The target is the sulfur reduction protein DsrE from Pseudomonadota.

Target sequence: MSKALIILHAGPDEENPRADTAVRLAGAMLADNKDVRLFLAGQGVLILKDWDKTRDNVRNLLSELLELGLEVQCCGSSLKAQAIETLPAGVNRSSMKGLSSWISMADEVVCF

Starting minibinder sequence: DRIVVEIELSPENRRIIVIGGDEGTVEMFERLARSPAYSEEQRARIRQLVEELKAWIAARAAQ

Predicted complex (target, then binder):
């Protein structure tokens, strides 16, 4: 079975919606019963900031995917850089070591 | 504007595709290119991806 990893490095951006595309791709793969994981790095962790206060399509979709079992990790140094101290349920703190491991396990990696 | 950079990391990892990128993306892959989890051949291919990203960023900055 093909294993996919989606890395979201781009922050939320109204003009260039890479975060929306990354989460939608993860959803499509999960709906097809594909083995897919999502890693949030760099400015991509901003999707988690003010999680309880933000109601947009991207965050709503990610919340649904987490409930459906999408494995999501985020880089701890990126969280610290963005002053994000709390995580939604289902999102786990990780590291560059964790990212390196997930890349090694994946057949294909797509970075946004 | 976007760039698509694609490399094959190994026969088992058929490709890494980058859609768009900036200096932060470059730094992330530079750190991965130093990871002991990869063989030297894999690290060299990640460095190739890094050079392609840098070239694209430099070309954009010159416009």
């Amino acid at each position: 079975m093909s294993k996919a990893l989606i890395i979201l490095h781009a922050g939320p951006d109204e003009e260039n919606p890479r975060a929306d595309t990354a989460v939608r791709l993860a959803g499509a793969m999960l709906a097809d019963n594909k083995d897919v994981r999502l890693f949030l790095a760099g400015q991509g962790v901003l999707i988690l900031k003010d999680w309880d206060k933000t109601r947009d399509n991207v965050r709503n979709l990610l919340s649904e995917l987490l409930e459906l079992g999408l494995e999501v990790q985020c880089c701890g140094s990126s969280l610290k850089a963005q002053a994000i101290e709390t995580l939604p349920a289902g999102v786990n703190r990780s590291s560059m070591k964790g990212l390196s491991s997930w890349i090694s396990m994946a057949d294909e990696v797509v970075c946004f | 504007d976007r760039i698509v950079v694609e490399i094959e990391l190994s026969p088992e990892n058929r490709r890494i595709i980058v859609i768009g990128g900036d200096e932060g993306t470059v730094e992330m892959f530079e750190r991965l290119a130093r990871s002991p989890a990869y063989s030297e051949e894999q690290r060299a291919r990640i460095r190739q991806l890094v050079e392609e990203l840098k070239a694209w960023i430099a070309a954009r900055a010159a416009q």

All structures and outcomes here are computed rather than measured, with each effect drawn from a comparison of predicted interfaces.

## Step 1: Position 14

The binder gets lysine in place of Arg14, a residue on its second strand that hydrogen-bonds backbone to backbone with target Asp107. Predicted affinity for the target improves, and the mutation is carried forward.

Lys14 bonds instead to the backbone of target Ser104 and Ala106, while binder Arg15 stops packing against target Glu108. Lysine's compact charged tip may suit the carbonyls at the end of this target helix better than arginine's broad one.

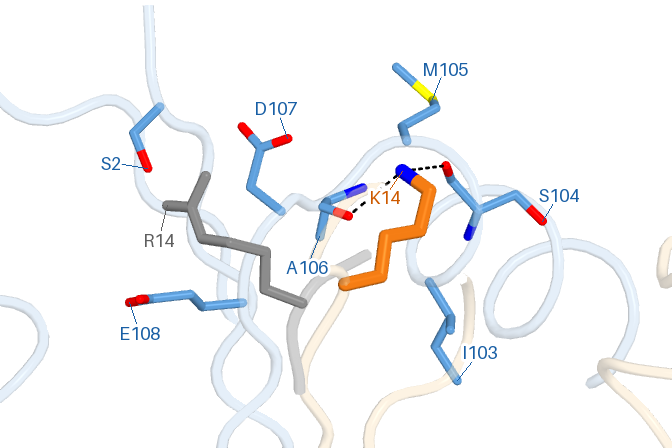
Lysine (orange) in place of binder Arg14 (gray), with target residues in blue, including Ser104, Ala106 and Asp107. Only one of the repeated predictions is pictured each time, with dashes for its possible hydrogen bonds; the description keeps to bonds found in a majority of the models.

## Step 2: Position 38

Glutamine goes in place of binder Tyr38, a loop residue that hydrogen-bonds to target Ser100 and rests against both it and Ile103. The predicted effect on binding is negative, so tyrosine stays.

Gln38 bonds to target Ser100 and Ser104 but loses the packing. This suggests that covering the helix surface matters more here than adding polar contacts.

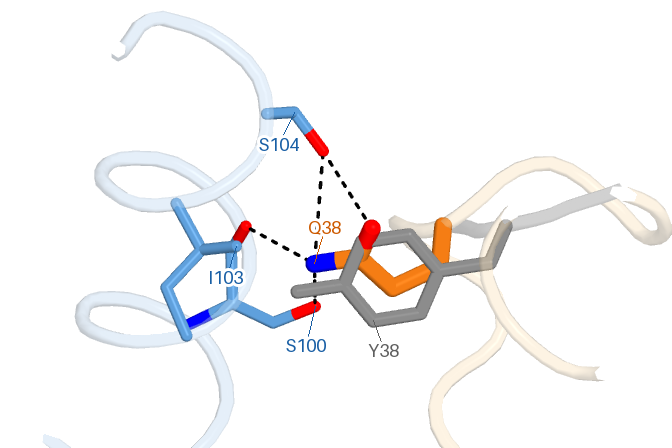
Glutamine in place of binder Tyr38, beside target Ser100, Ile103 and Ser104.

## Step 3: Position 19

This step puts glutamate in place of binder Ile19, which lies against target Phe112 and bonds through its backbone to target Arg18 and Cys111. The variant's modelled affinity is lower than that of the best design so far, and it is dropped.

Glu19 keeps the contacts with target Cys111 and Phe112 but loses the bond to Arg18. A charged side chain is probably a poor neighbor for the nonpolar ring.

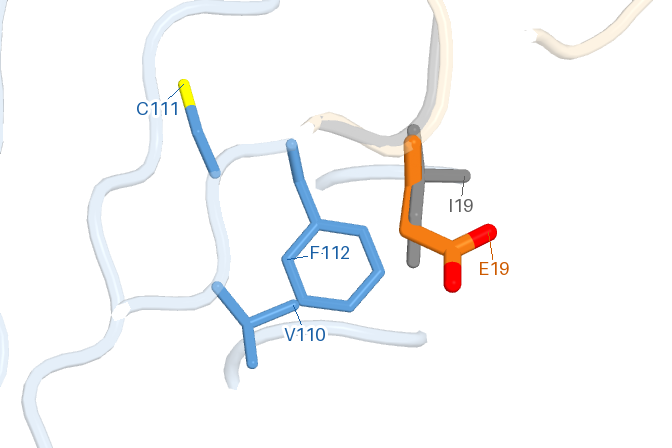
Glutamate in place of binder Ile19, with target Val110, Cys111 and Phe112.

## Step 4: Positions 1, 15 and 17

The binder takes threonine in place of Asp1, glutamine in place of Arg15 and phenylalanine in place of Ile17. Asp1 only grazes target Asn16, while the other two pair their backbones with the target's at Asp107, Val109 and Cys111. Predicted affinity worsens, and none is kept.

The pairing survives, Phe17 adds packing against target Val110, and Thr1 brushes target Arg18, which also gains a bond to the backbone of binder Gly20. These contacts do not explain the decline, and no single mutation can be blamed.

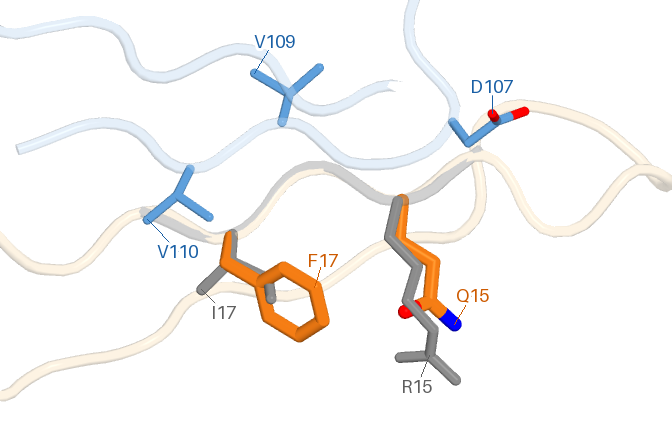
Phenylalanine in place of binder Ile17 and glutamine in place of Arg15, with target Asp107, Val109 and Val110.

## Step 5: Position 28

Threonine goes in place of Met28, which reaches from the binder's first helix to target Ile7, His9, Met96 and Leu99. The computed effect on binding is negative, so methionine stays.

Thr28 touches only His9 of that group, adding a hydrogen bond to it. Elsewhere, binder Asp22 gains a salt bridge to target Arg18, while binder Gly24, Ser35 and Tyr38 lose hydrogen bonds. Threonine is probably too short and polar to fill this largely hydrophobic pocket.

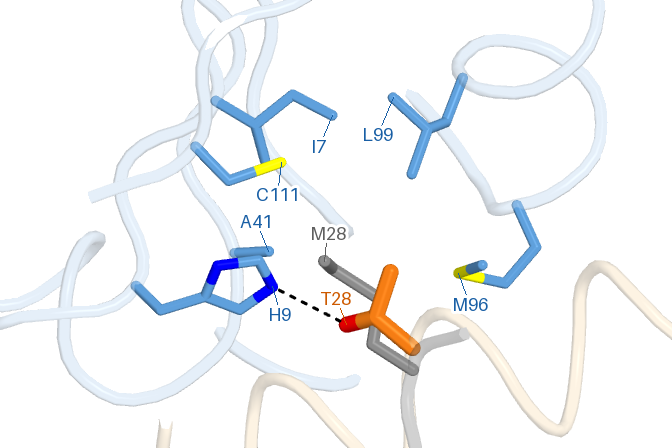
Threonine in place of binder Met28, among target Ile7, His9, Met96 and Leu99.

## Step 6: Positions 19, 32 and 38

This step combines leucine in place of binder Ile19, lysine in place of Leu32 and isoleucine in place of Tyr38. Ile19 rests on target Phe112, Leu32 on target Met96, Leu99, Ser100 and Ile103, and Tyr38 on the last two of these. Expected affinity is far lower than that of the best design so far, and the set is discarded.

The binder can no longer be placed reliably on the target. Burying a lysine in a hydrophobic patch is a plausible cause, though its effect cannot be separated from the others.

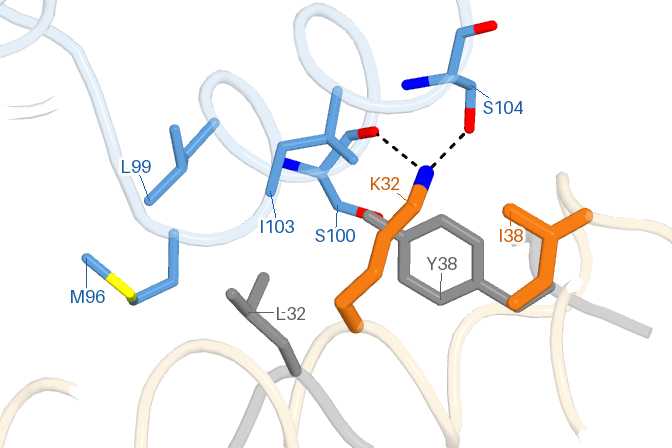
Lysine in place of binder Leu32 and isoleucine in place of Tyr38, with target Met96, Leu99, Ser100 and Ile103.

## Step 7: Position 38

Phenylalanine goes in place of binder Tyr38, which hydrogen-bonds to target Ser100 and packs against it and Ile103. Predicted affinity improves greatly, and Phe38 joins Lys14 in the best design so far.

The hydrogen bonds are gone, but the ring now covers target Ser104 as well, and binder Ala37 settles against target Ser100. Without a hydroxyl to accommodate, the ring may sit more snugly on the helix.

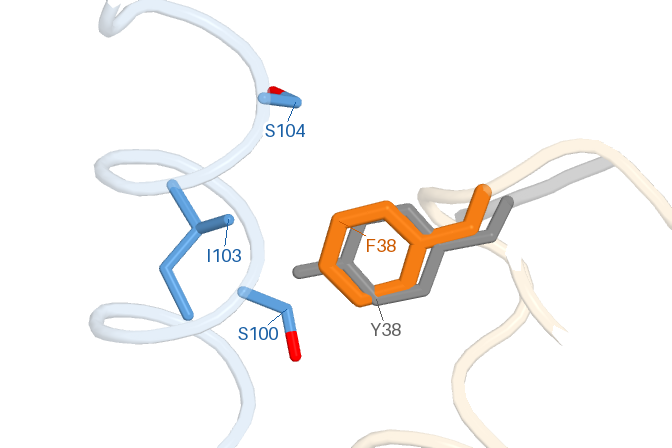
Phenylalanine in place of binder Tyr38, beside target Ser100, Ile103 and Ser104.

## Step 8: Position 14

The binder gets leucine in place of Lys14, which bonds to the backbone of target Ser104 and Ala106. The modelled effect on binding is strongly negative, so lysine stays.

Leu14 trades those bonds for packing against target Ala106, Asp107 and Glu108. Binder Thr25 also loses a hydrogen bond to target His9, and binder Met28 loses contact with target Met96. This polar, acidic corner likely prefers a positively charged hydrogen-bond donor.

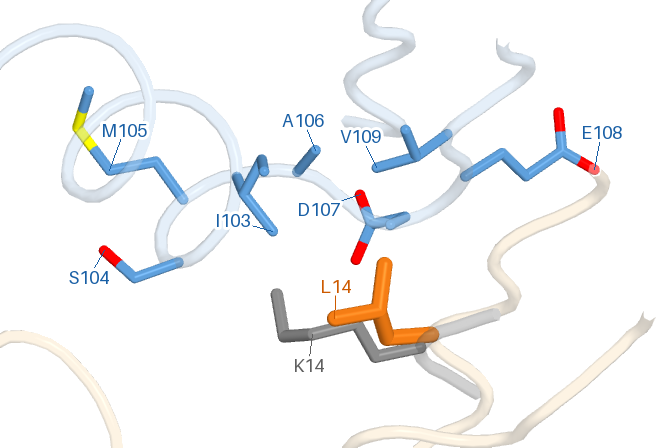
Leucine in place of binder Lys14, with the target stretch from Ile103 to Val109.

## Step 9: Positions 9, 18 and 38

The binder takes phenylalanine in place of Leu9, isoleucine in place of Val18 and leucine in place of Phe38. Leu9 and Val18 lightly touch target Ile103 and Cys111 respectively, and Phe38 covers target Ser100, Ile103 and Ser104. Computed affinity is far lower than that of the best design so far, and all three are dropped.

Phe9 now packs against target Ile103 while Leu38 no longer does, and Ile18 remains marginal. Binder Thr25, Met28 and Ala37 lose contacts too. Removing the ring at position 38 may contribute, but this step does not isolate it.

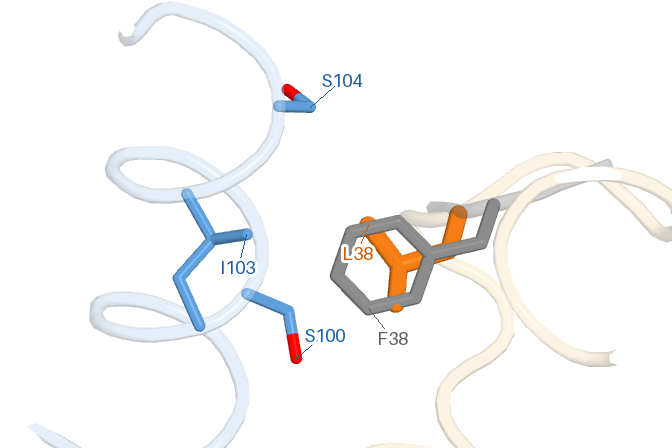
Leucine in place of binder Phe38, with target Ser100, Ile103 and Ser104.

## Step 10: Position 14

Arginine returns in place of binder Lys14, the partner of the target backbone at Ser104 and Ala106, now with Phe38 present. Predicted affinity worsens, and lysine is retained.

Arg14 bonds to the same residues and adds packing against target Ala106 and Asp107, so the contacts alone do not explain the result. It agrees with step 1, however, and may reflect the fit of the charged group.

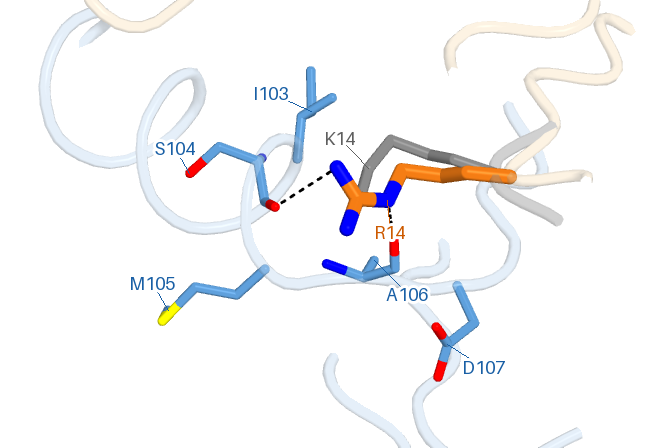
Arginine in place of binder Lys14, near target Ser104, Ala106 and Asp107.

## Step 11: Position 31

Glutamine goes in place of Arg31, which leans from the binder's first helix onto target Met96. The predicted effect on binding is about neutral, and the mutation is not carried forward.

Gln31 still rests on target Met96, and binder Arg15 gains a salt bridge to target Glu108. Either side chain's methylene groups can probably supply the packing, with little need for a charge.

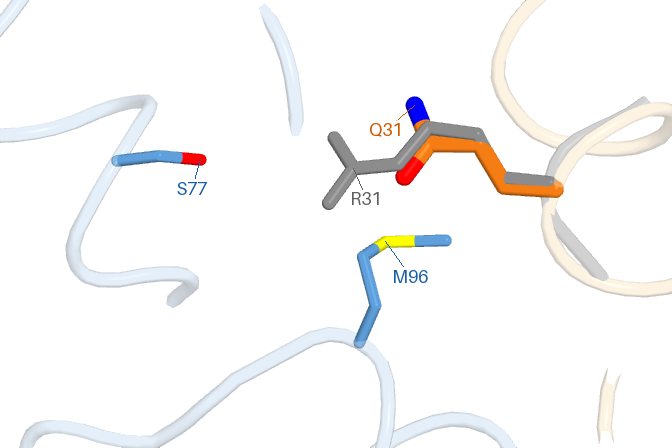
Glutamine in place of binder Arg31, with target Ser77 and Met96.

## Step 12: Position 19

Glutamate is tried again in place of binder Ile19, which now packs against target Val110 as well as Phe112. Modelled affinity is lower than that of the best design so far, so isoleucine stays.

Glu19 keeps its backbone bonds to target Arg18 and Cys111 and its contact with Phe112, but not Val110. Because the Arg18 bond survives this time, a charge on a nonpolar surface is the likelier explanation for both glutamate results.

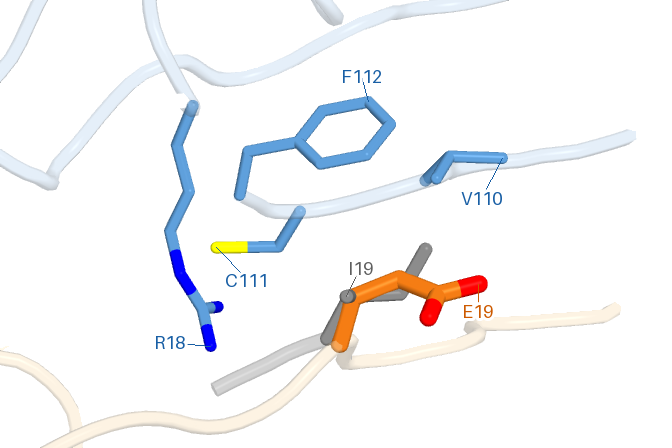
Glutamate in place of binder Ile19, with target Arg18, Val110, Cys111 and Phe112.

## Step 13: Position 9

This step puts threonine in place of Leu9, which sits on the binder's first strand and only just reaches target Ile103. Expected affinity worsens sharply, and the mutation is dropped.

Thr9 has no consistent target contact. Binder Thr25 loses its bond to target His9 and Met28 its contact with target Met96, although binder Gly20 gains a bond to target Arg18. Leucine may support the binder's own core and so position the helix.

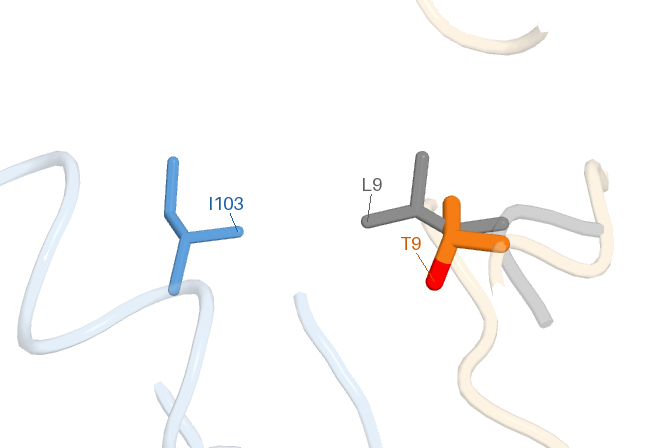
Threonine in place of binder Leu9, with target Ile103.

## Step 14: Positions 10, 35 and 37

The binder takes aspartate in place of Ser10, aspartate in place of Ser35 and isoleucine in place of Ala37. Ser10 makes no lasting target contact, while Ser35 hydrogen-bonds to target Ser100 and Ala37 rests against it. The computed effect on binding is positive, and all three are carried forward.

Asp10 stays off the interface, Asp35 keeps the bond and adds packing, and Ile37 spreads across target Ser100, Ser101 and Ser104. Binder Arg15 also gains a salt bridge to target Glu108. Broader coverage of the helix may explain the gain, but no mutation earns the credit alone.

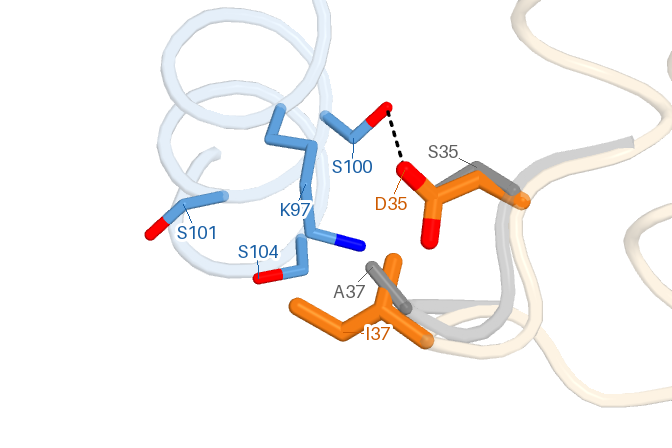
Isoleucine in place of binder Ala37 and aspartate in place of Ser35, with target Lys97, Ser100, Ser101 and Ser104.

## Step 15: Position 24

Leucine goes in place of Gly24, whose backbone, in the binder's first helix, hydrogen-bonds to target His9. Predicted affinity is lower than that of the best design so far, so glycine stays.

Leu24 loses the bond and merely skims the histidine. A bulky side chain probably prevents the close approach that glycine allows.

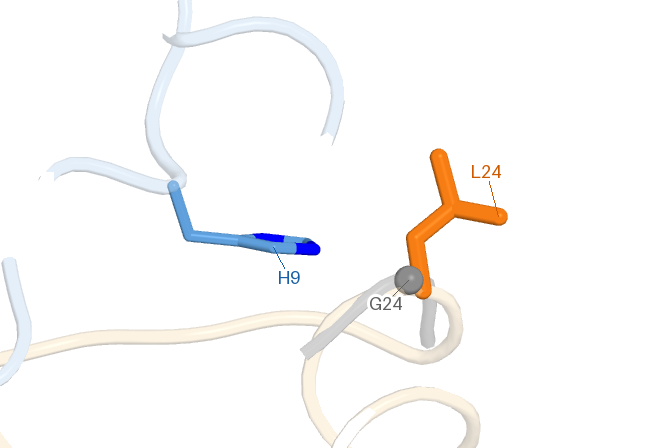
Leucine in place of binder Gly24, beside target His9.

## Step 16: Position 38

Tyrosine returns in place of binder Phe38, which lies across target Ser100, Ile103 and Ser104. Modelled affinity worsens, and phenylalanine is retained.

Tyr38 covers the same residues and adds a bond to the backbone of target Ser100. However, binder Ile37 loses its packing on that serine, as does binder Lys14 on target Asp107. The new bond may not repay the cost of taking the hydroxyl out of water and making room for it.

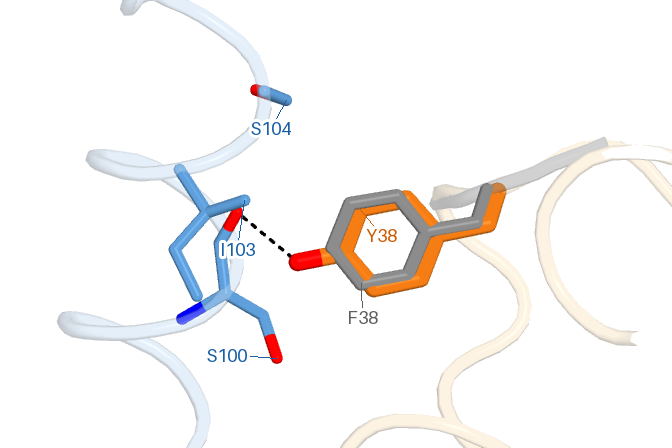
Tyrosine in place of binder Phe38, with target Ser100, Ile103 and Ser104.

## Step 17: Position 21

The binder gets glutamate in place of Gly21, a loop residue in faint contact with target Arg18. The predicted effect on binding is strongly negative, so glycine stays.

Despite their opposite charges, Glu21 forms no salt bridge with target Arg18, and binder Ile19 loses its backbone bond to that arginine. The loop may need a backbone shape that glycine adopts more easily.

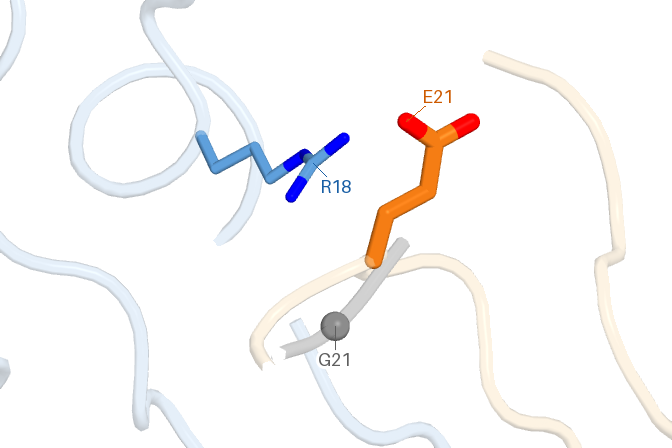
Glutamate in place of binder Gly21, near target Arg18.

## Step 18: Position 19

Tyrosine goes in place of binder Ile19, which touches target Phe112 and bonds through its backbone to target Arg18 and Cys111. Computed affinity is about the same as that of the best design so far, and the mutation is not adopted.

Tyr19 packs against target Val110 and Phe112 and keeps the bond to Cys111, but not to Arg18. The added packing may offset the lost bond, and the site appears to tolerate a large uncharged side chain.

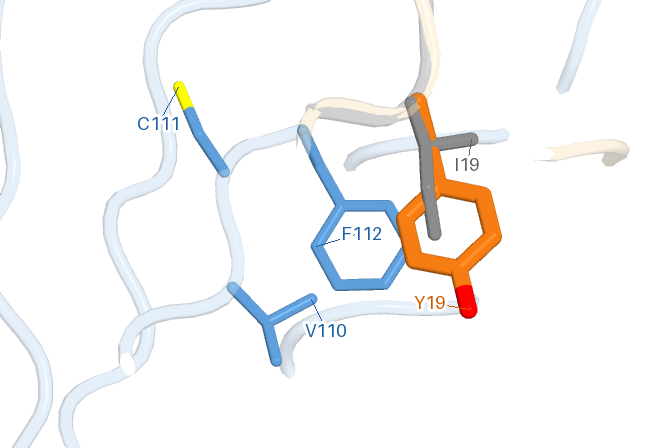
Tyrosine in place of binder Ile19, with target Val110, Cys111 and Phe112.

## The resulting design and what the predictions favor

The best design overall comes from step 14 and differs from the start by Asp10, Lys14, Asp35, Ile37 and Phe38. It is predicted to bind far better than the starting design, with a confidently modelled interface.

Final sequence: DRIVVEIELDPENKRIIVIGGDEGTVEMFERLARDPIFSEEQRARIRQLVEELKAWIAARAAQ

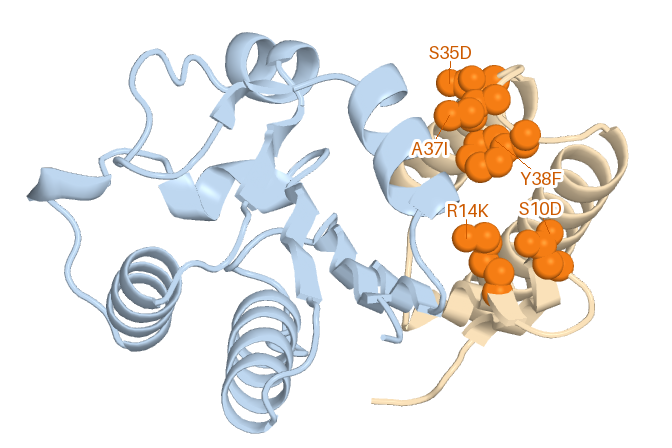
The whole final complex, with the target pale blue, the binder pale orange and the side chains that differ from the start as orange spheres.

The predictions favor a binder strand that pairs through positions 15, 17 and 19 with the target backbone from Asp107 to Cys111. On that strand, they prefer lysine at 14, facing the end of the target helix, and isoleucine or tyrosine at 19, against target Phe112.

They also favor hydrophobic cover, with binder Met28 and Leu32 filling the patch around target Ile7, Met96, Leu99 and Ile103. Phenylalanine at 38 gives the largest predicted gain from a single mutation, outperforming tyrosine and glutamine despite their hydrogen bonds. Binder Asp10, Asp35 and Ile37 are supported only as a group, and position 31 accepts arginine or glutamine.

On the binder, the predictions disfavor glutamate at 19, leucine at 14, threonine at 28, and the larger residues tried in place of Gly21 and Gly24. They also favor keeping Leu9, which appears to matter despite hardly reaching the target.